Designing an antibody Fv against a bacterial ester cyclase

The starting design is an antibody Fv that sits across a patch of helix, strand and loop on a bacterial ester cyclase, with both chains contributing. The structures and binding changes described here are computational predictions rather than observations. Residues are numbered sequentially along each chain.

Target: MSLERNKSLVAQFYGALERADFDAVAAMCSADFVFYGQIDSPRPGIEGFIEAEKKHLDAFENLTMTPQMLVAEGDRVAAYVVVEGDHVGEFYGVPPTGAHLRMSMLNLFTIVDGKVTEKRAHYDRLDHIEQLTAGR

Starting design: VH: QVQLVQSGAEVKKPGASVKVSCKASGYDFASGFMHWVRQAPGQGLEWMGRIFEASGNAKYAPRLQDRVTMTRDTSTSTVYMELSSLRSEDTAVYYCARITNRSTEQEDVWGQGTTVTVSS VL: DVVMTQSPLSLPVTLGQPASISCKSSQSYLRSSGSKSLNWFQQRPGQSPRRLIYKVSNLDSGVPDRFSGSGSGTDFTLKISRVEAEDVGVYYCMQYLKGLYTFGQGTRLEIK

Predicted starting complex, target first:
Amino acid sequence: MSLERNKSLVAQFYGALERADFDAVAAMCSADFVFYGQIDSPRPGIEGFIEAEKKHLDAFENLTMTPQMLVAEGDRVAAYVVVEGDHVGEFYGVPPTGAHLRMSMLNLFTIVDGKVTEKRAHYDRLDHIEQLTAGR
Amino acid sequence: QVQLVQSGAEVKKPGASVKVSCKASGYDFASGFMHWVRQAPGQGLEWMGRIFEASGNAKYAPRLQDRVTMTRDTSTSTVYMELSSLRSEDTAVYYCARITNRSTEQEDVWGQGTTVTVSS
Amino acid sequence: DVVMTQSPLSLPVTLGQPASISCKSSQSYLRSSGSKSLNWFQQRPGQSPRRLIYKVSNLDSGVPDRFSGSGSGTDFTLKISRVEAEDVGVYYCMQYLKGLYTFGQGTRLEIK
Repeated sequence: MSLERNKSLVAQFYGALERADFDAVAAMCSADFVFYGQIDSPRPGIEGFIEAEKKHLDAFENLTMTPQMLVAEGDRVAAYVVVEGDHVGEFYGVPPTGAHLRMSMLNLFTIVDGKVTEKRAHYDRLDHIEQLTAGR
Repeated sequence: QVQLVQSGAEVKKPGASVKVSCKASGYDFASGFMHWVRQAPGQGLEWMGRIFEASGNAKYAPRLQDRVTMTRDTSTSTVYMELSSLRSEDTAVYYCARITNRSTEQEDVWGQGTTVTVSS
Repeated sequence: DVVMTQSPLSLPVTLGQPASISCKSSQSYLRSSGSKSLNWFQQRPGQSPRRLIYKVSNLDSGVPDRFSGSGSGTDFTLKISRVEAEDVGVYYCMQYLKGLYTFGQGTRLEIK
């Protein structure tokens, strides 16, 4: 799989998430897919990942996920992603505030035989909570 | 089920203020945004702003931000739009609306409109 | 400021024929969130507006499937495959960008 094909798959992954097209997301992932929201907290299986992402997506109105930069090497793609939305549902234990969230994440994808096998998220949760609770 | 009922028509002079109410029913008030949209006679729709029902946080169209204030009263499930320093071009029908776009929930509910006439 | 430009502004159509309405945003939306939050509204004579389409192409509840939306970037289209008498009215696009909403100037659809 070329580096450009791997980057394209990751871009398509975020497009599908943004549309809440979970069948497309599942089709891009291997049967042994594992998600890490935190370093030592694996969540194996696409079903668990989709359940968690559905809750996050439902917490926001006008949600977008925009890959700003994709860097590929070997079987990995690092994605610098900006997520925006208006806070209308519970998120990180914070009840709806109506605040506009604009957050960045760095996600590391592992791709084998054209399927995502692993996704590791890196983000600043304190910044996200501060944006939602600051009263700005 | 969800309904938005607005206050009645208003006639105002230039320089006055008007405060239009929008009473919500059929859902738990405090779970989304209430929008205000106006329409001058024979003209198109103009978005004025929105208020988050739970917090009262509001954002206004830049053209109107110096003259418009949106508030809410959660005890009566009512949102208010106040427009100050009225001019003849503020003559319009004023709508409140819930227009939401979430992954699992979509709302499009409009009030009946409130006619505000500004004349000398 | 975002400007949403609709064309045509007046659209006379024969019953049963297709109609197409264009909406263009003044701002580039390559990798922009704004292009993904494009809505279409219908206002029948004497009525409050009603949303037809959200997120560019998704039909709102109860909207007939003869309506469709498409587009990306700065260019969007609303189509009616077969115009019916009840479709008479004014059609507006509306875009969300960074907490602000902007309507197009409207397209008046009439039966000729």

Heavy-chain F33 and F52 rest against the surface around target V88 and G98, while CDR-H3 hydrogen-bonds to target D58, E61 and N62. Target D86 is held by heavy-chain R50 and light-chain Y96, and light-chain K36 pairs with target E18.

1. The first trial combines heavy-chain R50D with light-chain K36E/S37G. R50 and K36 form salt bridges with target D86 and E18, respectively, and S37 grazes target N62. The predicted affinity trails that of the running best, here the starting design. The variant cannot be placed reliably, but the likely problem is that acids now replace the partners of two target carboxylates.

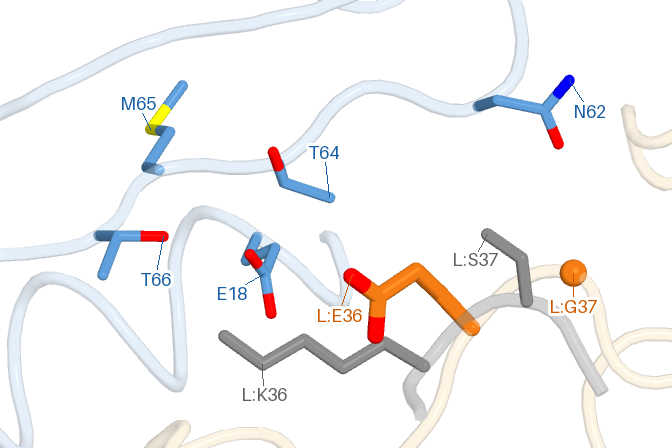
Light-chain K36E/S37G near target E18, N62 and T64, with old side chains gray, new ones orange and target residues blue. Dashes in these pictures mark polar contacts in a single prediction; the text goes by what most predictions agree on, which may be fewer bonds.

2. In heavy-chain D28N/R102L/T104R, D28 has no lasting contact, R102 touches target V88 and the D58 backbone, and T104 hydrogen-bonds to target D58. Predicted binding stays about where it was, and the starting design is retained. L102 lies against target D58 and E61, while R104 reaches target A20 and forms a salt bridge with D58. The new charge pair may offset the lost hydrogen bonds.

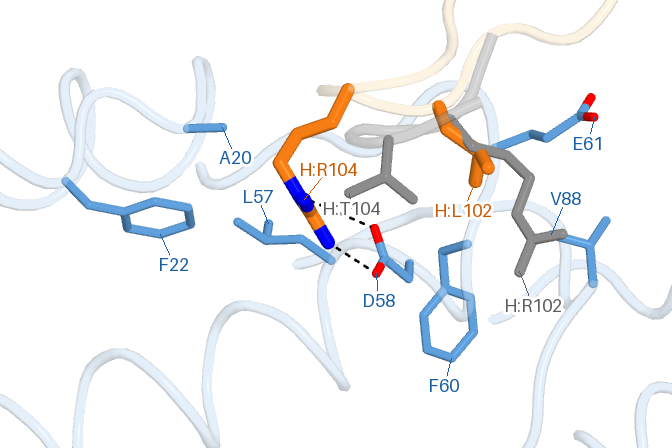
Heavy-chain R102L/T104R near target A20, D58, E61 and V88.

3. Heavy-chain F52A comes with light-chain S33A/Y101K. F52 covers target V88, P96, T97 and G98, S33 touches target T64, and Y101 hydrogen-bonds to target N62. The model says the combination greatly weakens the interface. No dependable pose emerges. Losing the phenyl ring is plausibly costly, though its share cannot be separated from the light-chain changes.

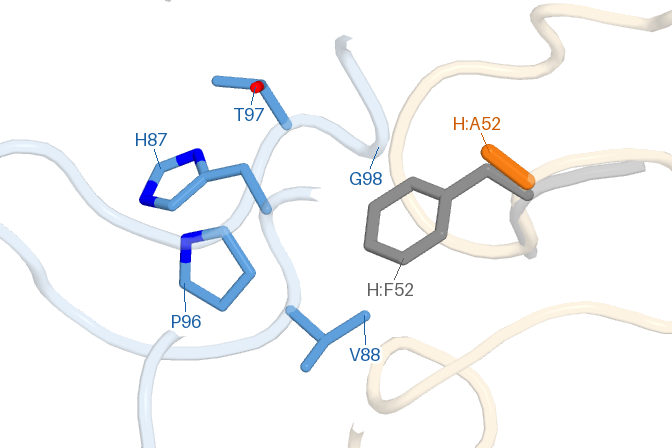
Heavy-chain F52A, laid onto the earlier design's pose, near target V88, P96, T97 and G98.

4. Heavy-chain R102K is paired with light-chain Y29R. R102 contacts target V88 and the D58 backbone, while Y29 has no stable partner on the target. The prediction is a probable improvement, and this becomes the running best. K102 lies against target E61 and V88, R29 still makes no lasting contact, and light-chain S32 gains a hydrogen bond to target T66. Lysine may fit better beside the glutamate, or R29 may act indirectly through CDR-L1.

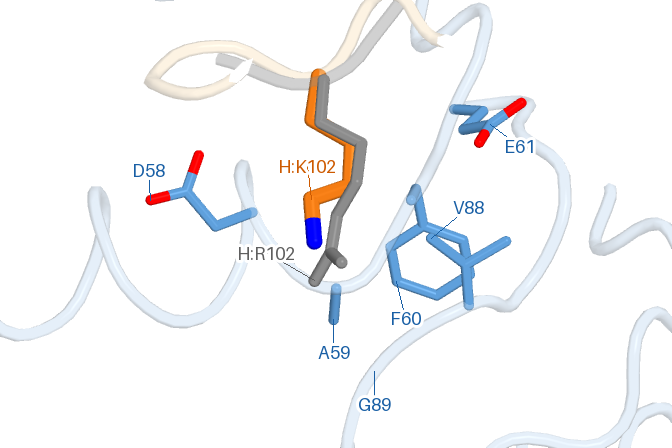
Heavy-chain R102K near target D58, E61 and V88.

5. Heavy-chain N101Q joins light-chain K36E/Y96N. N101 hydrogen-bonds to target N62, K36 engages target E18, T64 and M65, and Y96 touches target N62 while bonding to D86. This binder is predicted to engage the target far less tightly than the running best. Q101 holds target N62 only through the backbone, E36 disengages, and N96 loses the bond to target D86. Light-chain S32 and S33 also let go, suggesting that the charge reversal unsettles CDR-L1.

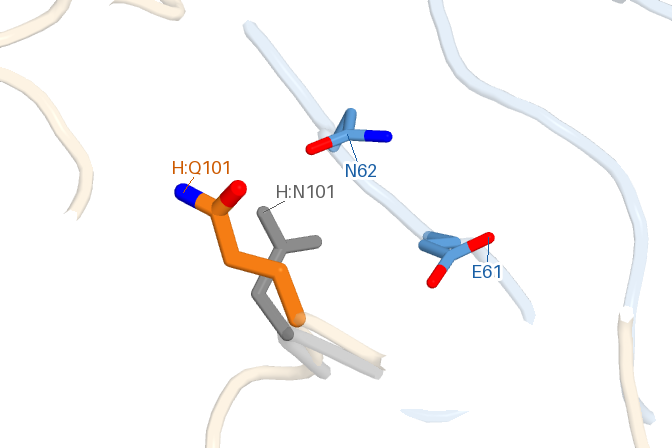
Heavy-chain N101Q near target E61 and N62.

6. Heavy-chain N101H alone replaces the asparagine that bonds to both the backbone and side chain of target N62. The computed affinity falls short of the running best's. Histidine only brushes target E61 and N62, and heavy-chain T100 loses its packing against target E61. The ring probably cannot reproduce the small amide's hydrogen-bond geometry.

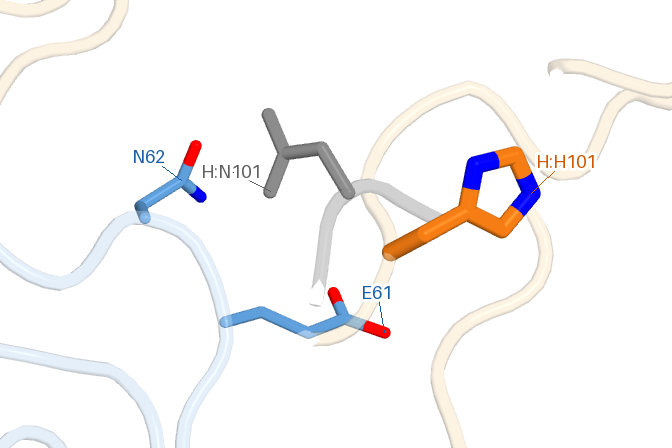
Heavy-chain N101H near target E61 and N62.

7. Heavy-chain T100R changes a threonine that touches and hydrogen-bonds to target E61. Predicted binding goes up, and the substitution is carried forward. Arginine still lies against that glutamate and now forms a salt bridge with it. As this is the only substitution, giving the carboxylate a charged partner is the likely explanation, and the gain comes despite losing the bond from light-chain S32 to target T66.

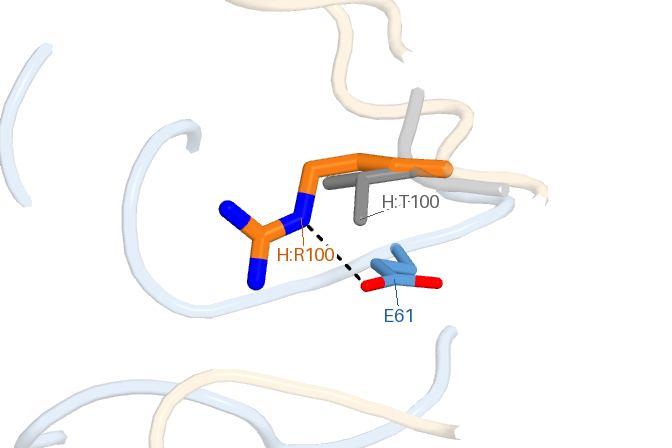
Heavy-chain T100R beside target E61.

8. Heavy-chain K102L/E105D accompanies light-chain Y96E. K102 now contacts target D58, E61 and V88, E105 has no lasting contact, and Y96 hydrogen-bonds to target D86 and H100. According to the model, these substitutions weaken the interface. L102 retains only target E61, and D105 remains unengaged. E96 loses the tyrosine's hydrogen bonds and puts a negative charge near target D86, so repulsion probably adds to the cost.

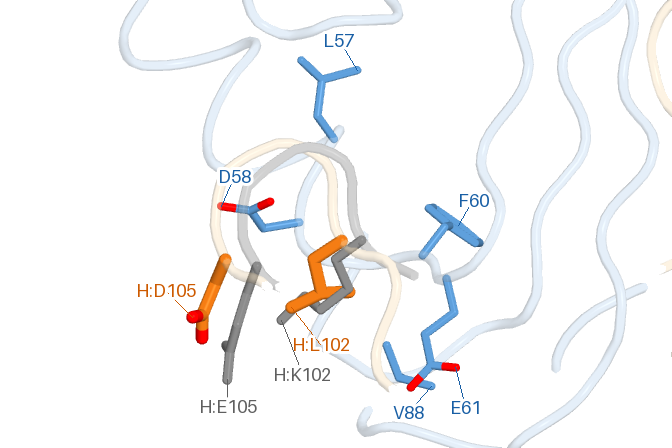
Heavy-chain K102L/E105D near target D58, E61 and V88.

9. Heavy-chain F52Q/K102N replaces the ring spanning target V88 and P96 through G98, along with the lysine lying across target D58, E61 and V88. The forecast is a large impairment. Q52 keeps only target G98, and N102 merely skims the surface. Other heavy-chain residues pick up some packing, but apparently too little to replace the nonpolar surface of the ring and the long lysine.

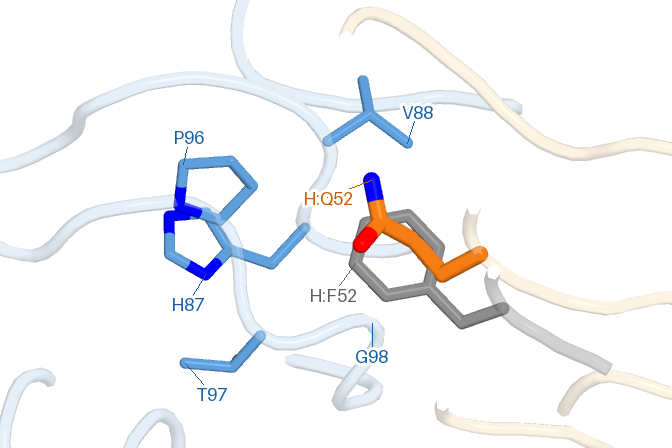
Heavy-chain F52Q near target V88, P96, T97 and G98.

10. In heavy-chain S31I/G32A/F52Y, S31 and G32 lightly touch target V88 and E61, respectively, and F52 covers its usual patch. The variant is expected to engage the target less tightly than the running best. Y52 keeps the phenylalanine's partners, I31 remains marginal, and A32 has no lasting contact. These small differences do not explain the loss.

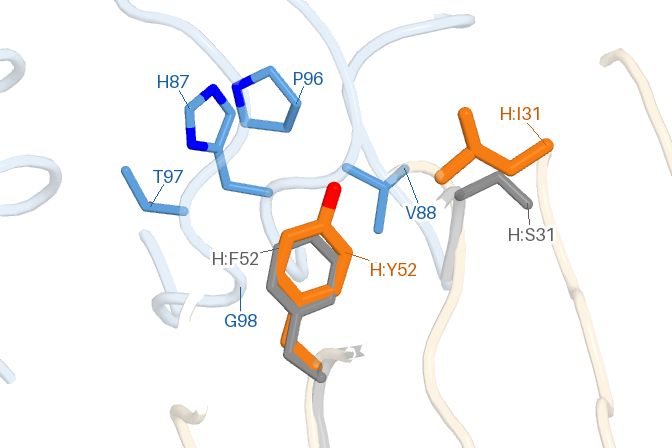
Heavy-chain S31I/F52Y near target V88, P96, T97 and G98.

11. Heavy-chain R50L/S55T/S103N alters the arginine paired with target D86, a serine grazing target T97, and a serine bonded to the target E18 backbone. The modelled affinity is below that of the running best. L50 disengages, while T55 and N103 make only glancing contacts. The missing salt bridge and hydrogen bond are likely causes, and new CDR-H3 backbone bonds to target E61 apparently do not compensate.

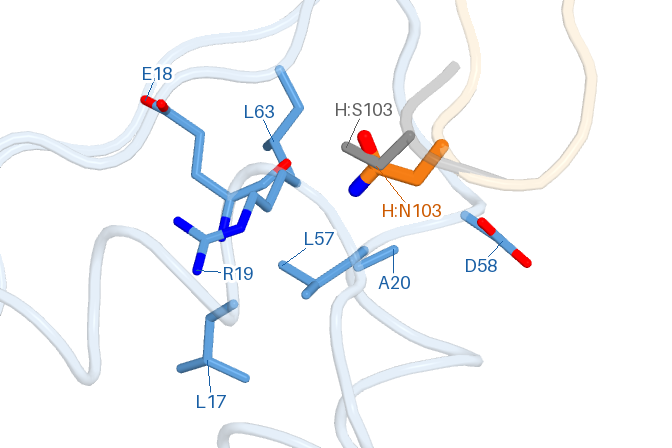
Heavy-chain S103N near target E18, A20, L57 and L63.

12. Heavy-chain G32S/N57L comes with light-chain G99S. G32 brushes target E61, N57 brushes target T97 and G135, and G99 has no stable contact. Computed binding rises, making this the running best. Heavy-chain L57 settles against target G98 and A99, light-chain S99 hydrogen-bonds to target D86, and heavy-chain S32 stays marginal. Light-chain S32 also regains its bond to target T66. Both the added nonpolar packing and the new hydrogen bonds could contribute, at positions with little to lose.

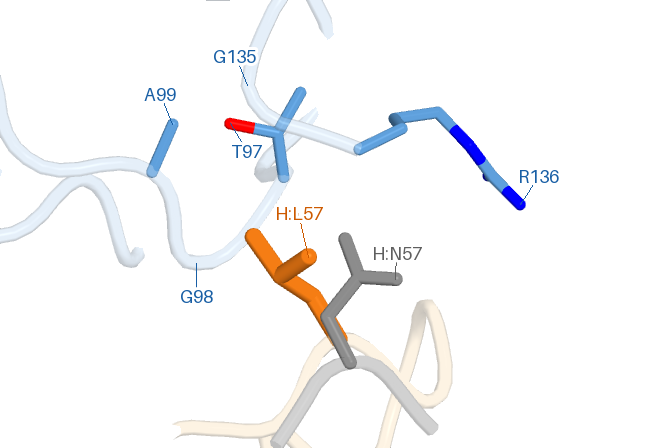
Heavy-chain N57L near target T97, G98, A99 and G135.

13. Heavy-chain S55T/N101D changes a serine bonded to the target T97 backbone and the asparagine bonded to target N62. The model predicts a weaker interface. T55 preserves the serine's contacts. D101 still reaches the target N62 backbone but sits close to target E61, and heavy-chain K102 loses its packing. Repulsion between the carboxylates is the likelier culprit.

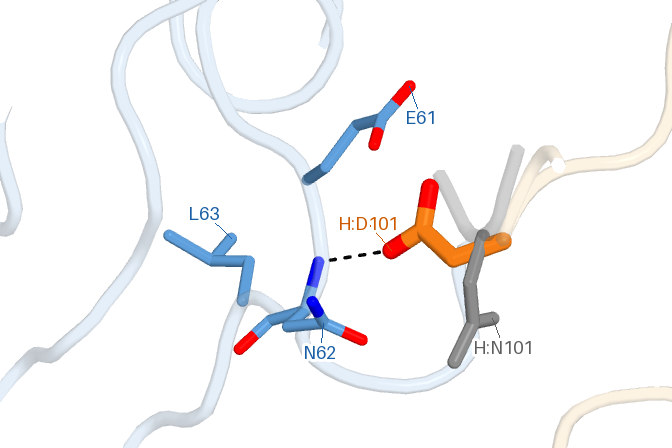
Heavy-chain N101D near target E61, N62 and L63.

14. Heavy-chain F33L/S103A is combined with light-chain K98E. F33 rests on target D86, V88 and G98, S103 bonds to the target E18 backbone, and K98 skims target E84 and H100. The prediction is a probable improvement, and all three are kept. L33 contacts target E61 and V88, A103 touches target L57 and bonds through its backbone to target D58, and E98 lies against target H100. Heavy-chain R50, N101 and T104 gain contacts too, so the smaller side chains may let the loops seat more closely, though no single substitution can be credited.

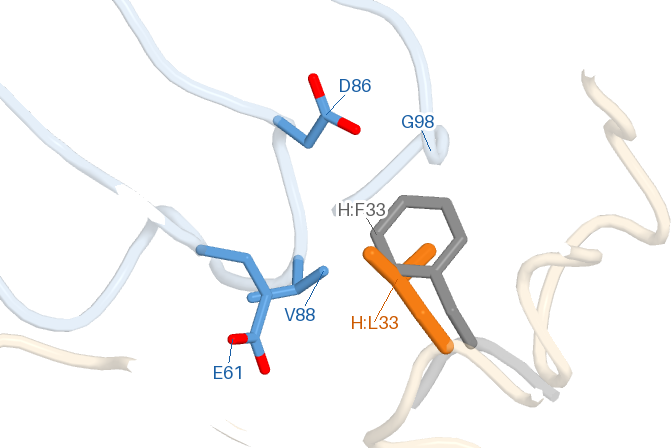
Heavy-chain F33L near target E61, D86, V88 and G98.

15. Heavy-chain T104D joins light-chain S33D/Y96L. T104 touches target F22 and K54 and bonds to D58, S33 contacts target T64 and E84, and Y96 bonds to target D86 and H100. This binder is modelled as engaging the target far less tightly than the running best. D104 disengages, D33 shifts to target T66, and L96 keeps only target N62. The likely reason is that aspartates replace hydroxyls that bonded to target acids, while leucine cannot supply the tyrosine's hydrogen bonds.

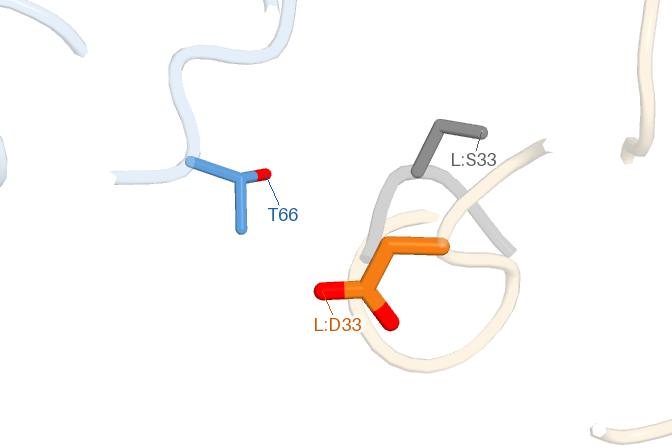
Light-chain S33D near target T66, with the old binder laid onto the new pose.

The best design overall comes from trial 14 and is predicted to bind far better than the start, with a confidently modelled interface. It carries heavy-chain G32S/F33L/N57L/T100R/R102K/S103A and light-chain Y29R/K98E/G99S.

Final design: VH: QVQLVQSGAEVKKPGASVKVSCKASGYDFASSLMHWVRQAPGQGLEWMGRIFEASGLAKYAPRLQDRVTMTRDTSTSTVYMELSSLRSEDTAVYYCARIRNKATEQEDVWGQGTTVTVSS VL: DVVMTQSPLSLPVTLGQPASISCKSSQSRLRSSGSKSLNWFQQRPGQSPRRLIYKVSNLDSGVPDRFSGSGSGTDFTLKISRVEAEDVGVYYCMQYLESLYTFGQGTRLEIK

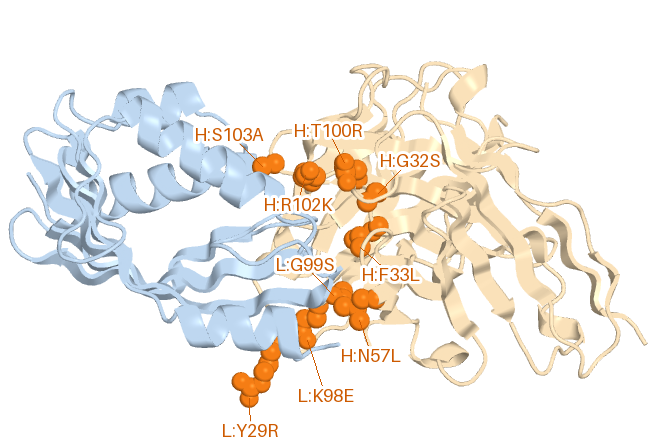
The whole final complex, with the target pale blue, the binder pale orange and side chains that differ from the start as orange spheres.

The predictions favor a binder that meets this target's acids with positive charges and hydrogen-bond donors. Heavy-chain R100 against target E61 is the clearest case, alongside heavy-chain R50 at target D86 and light-chain K36 at target E18. Hydroxyls complete the network, with light-chain Y96 and S99 at target D86, light-chain S33 at target E84, and heavy-chain T104 at target D58. Heavy-chain position 101 favors asparagine for target N62, and position 102 suits a long lysine.

Around target V88 and P96 through A99, the preference is for nonpolar side chains: phenylalanine at heavy-chain 52, flanked by leucines at 33 and 57. The predictions argue against removing the rings of heavy-chain F52 or light-chain Y96, and against placing acids opposite target E18, D58, E61, E84 or D86, although light-chain E98 is accommodated beside target H100. Only heavy-chain T100R and N101H were tested alone, so the other preferences are inferred from combined substitutions and their modelled contacts.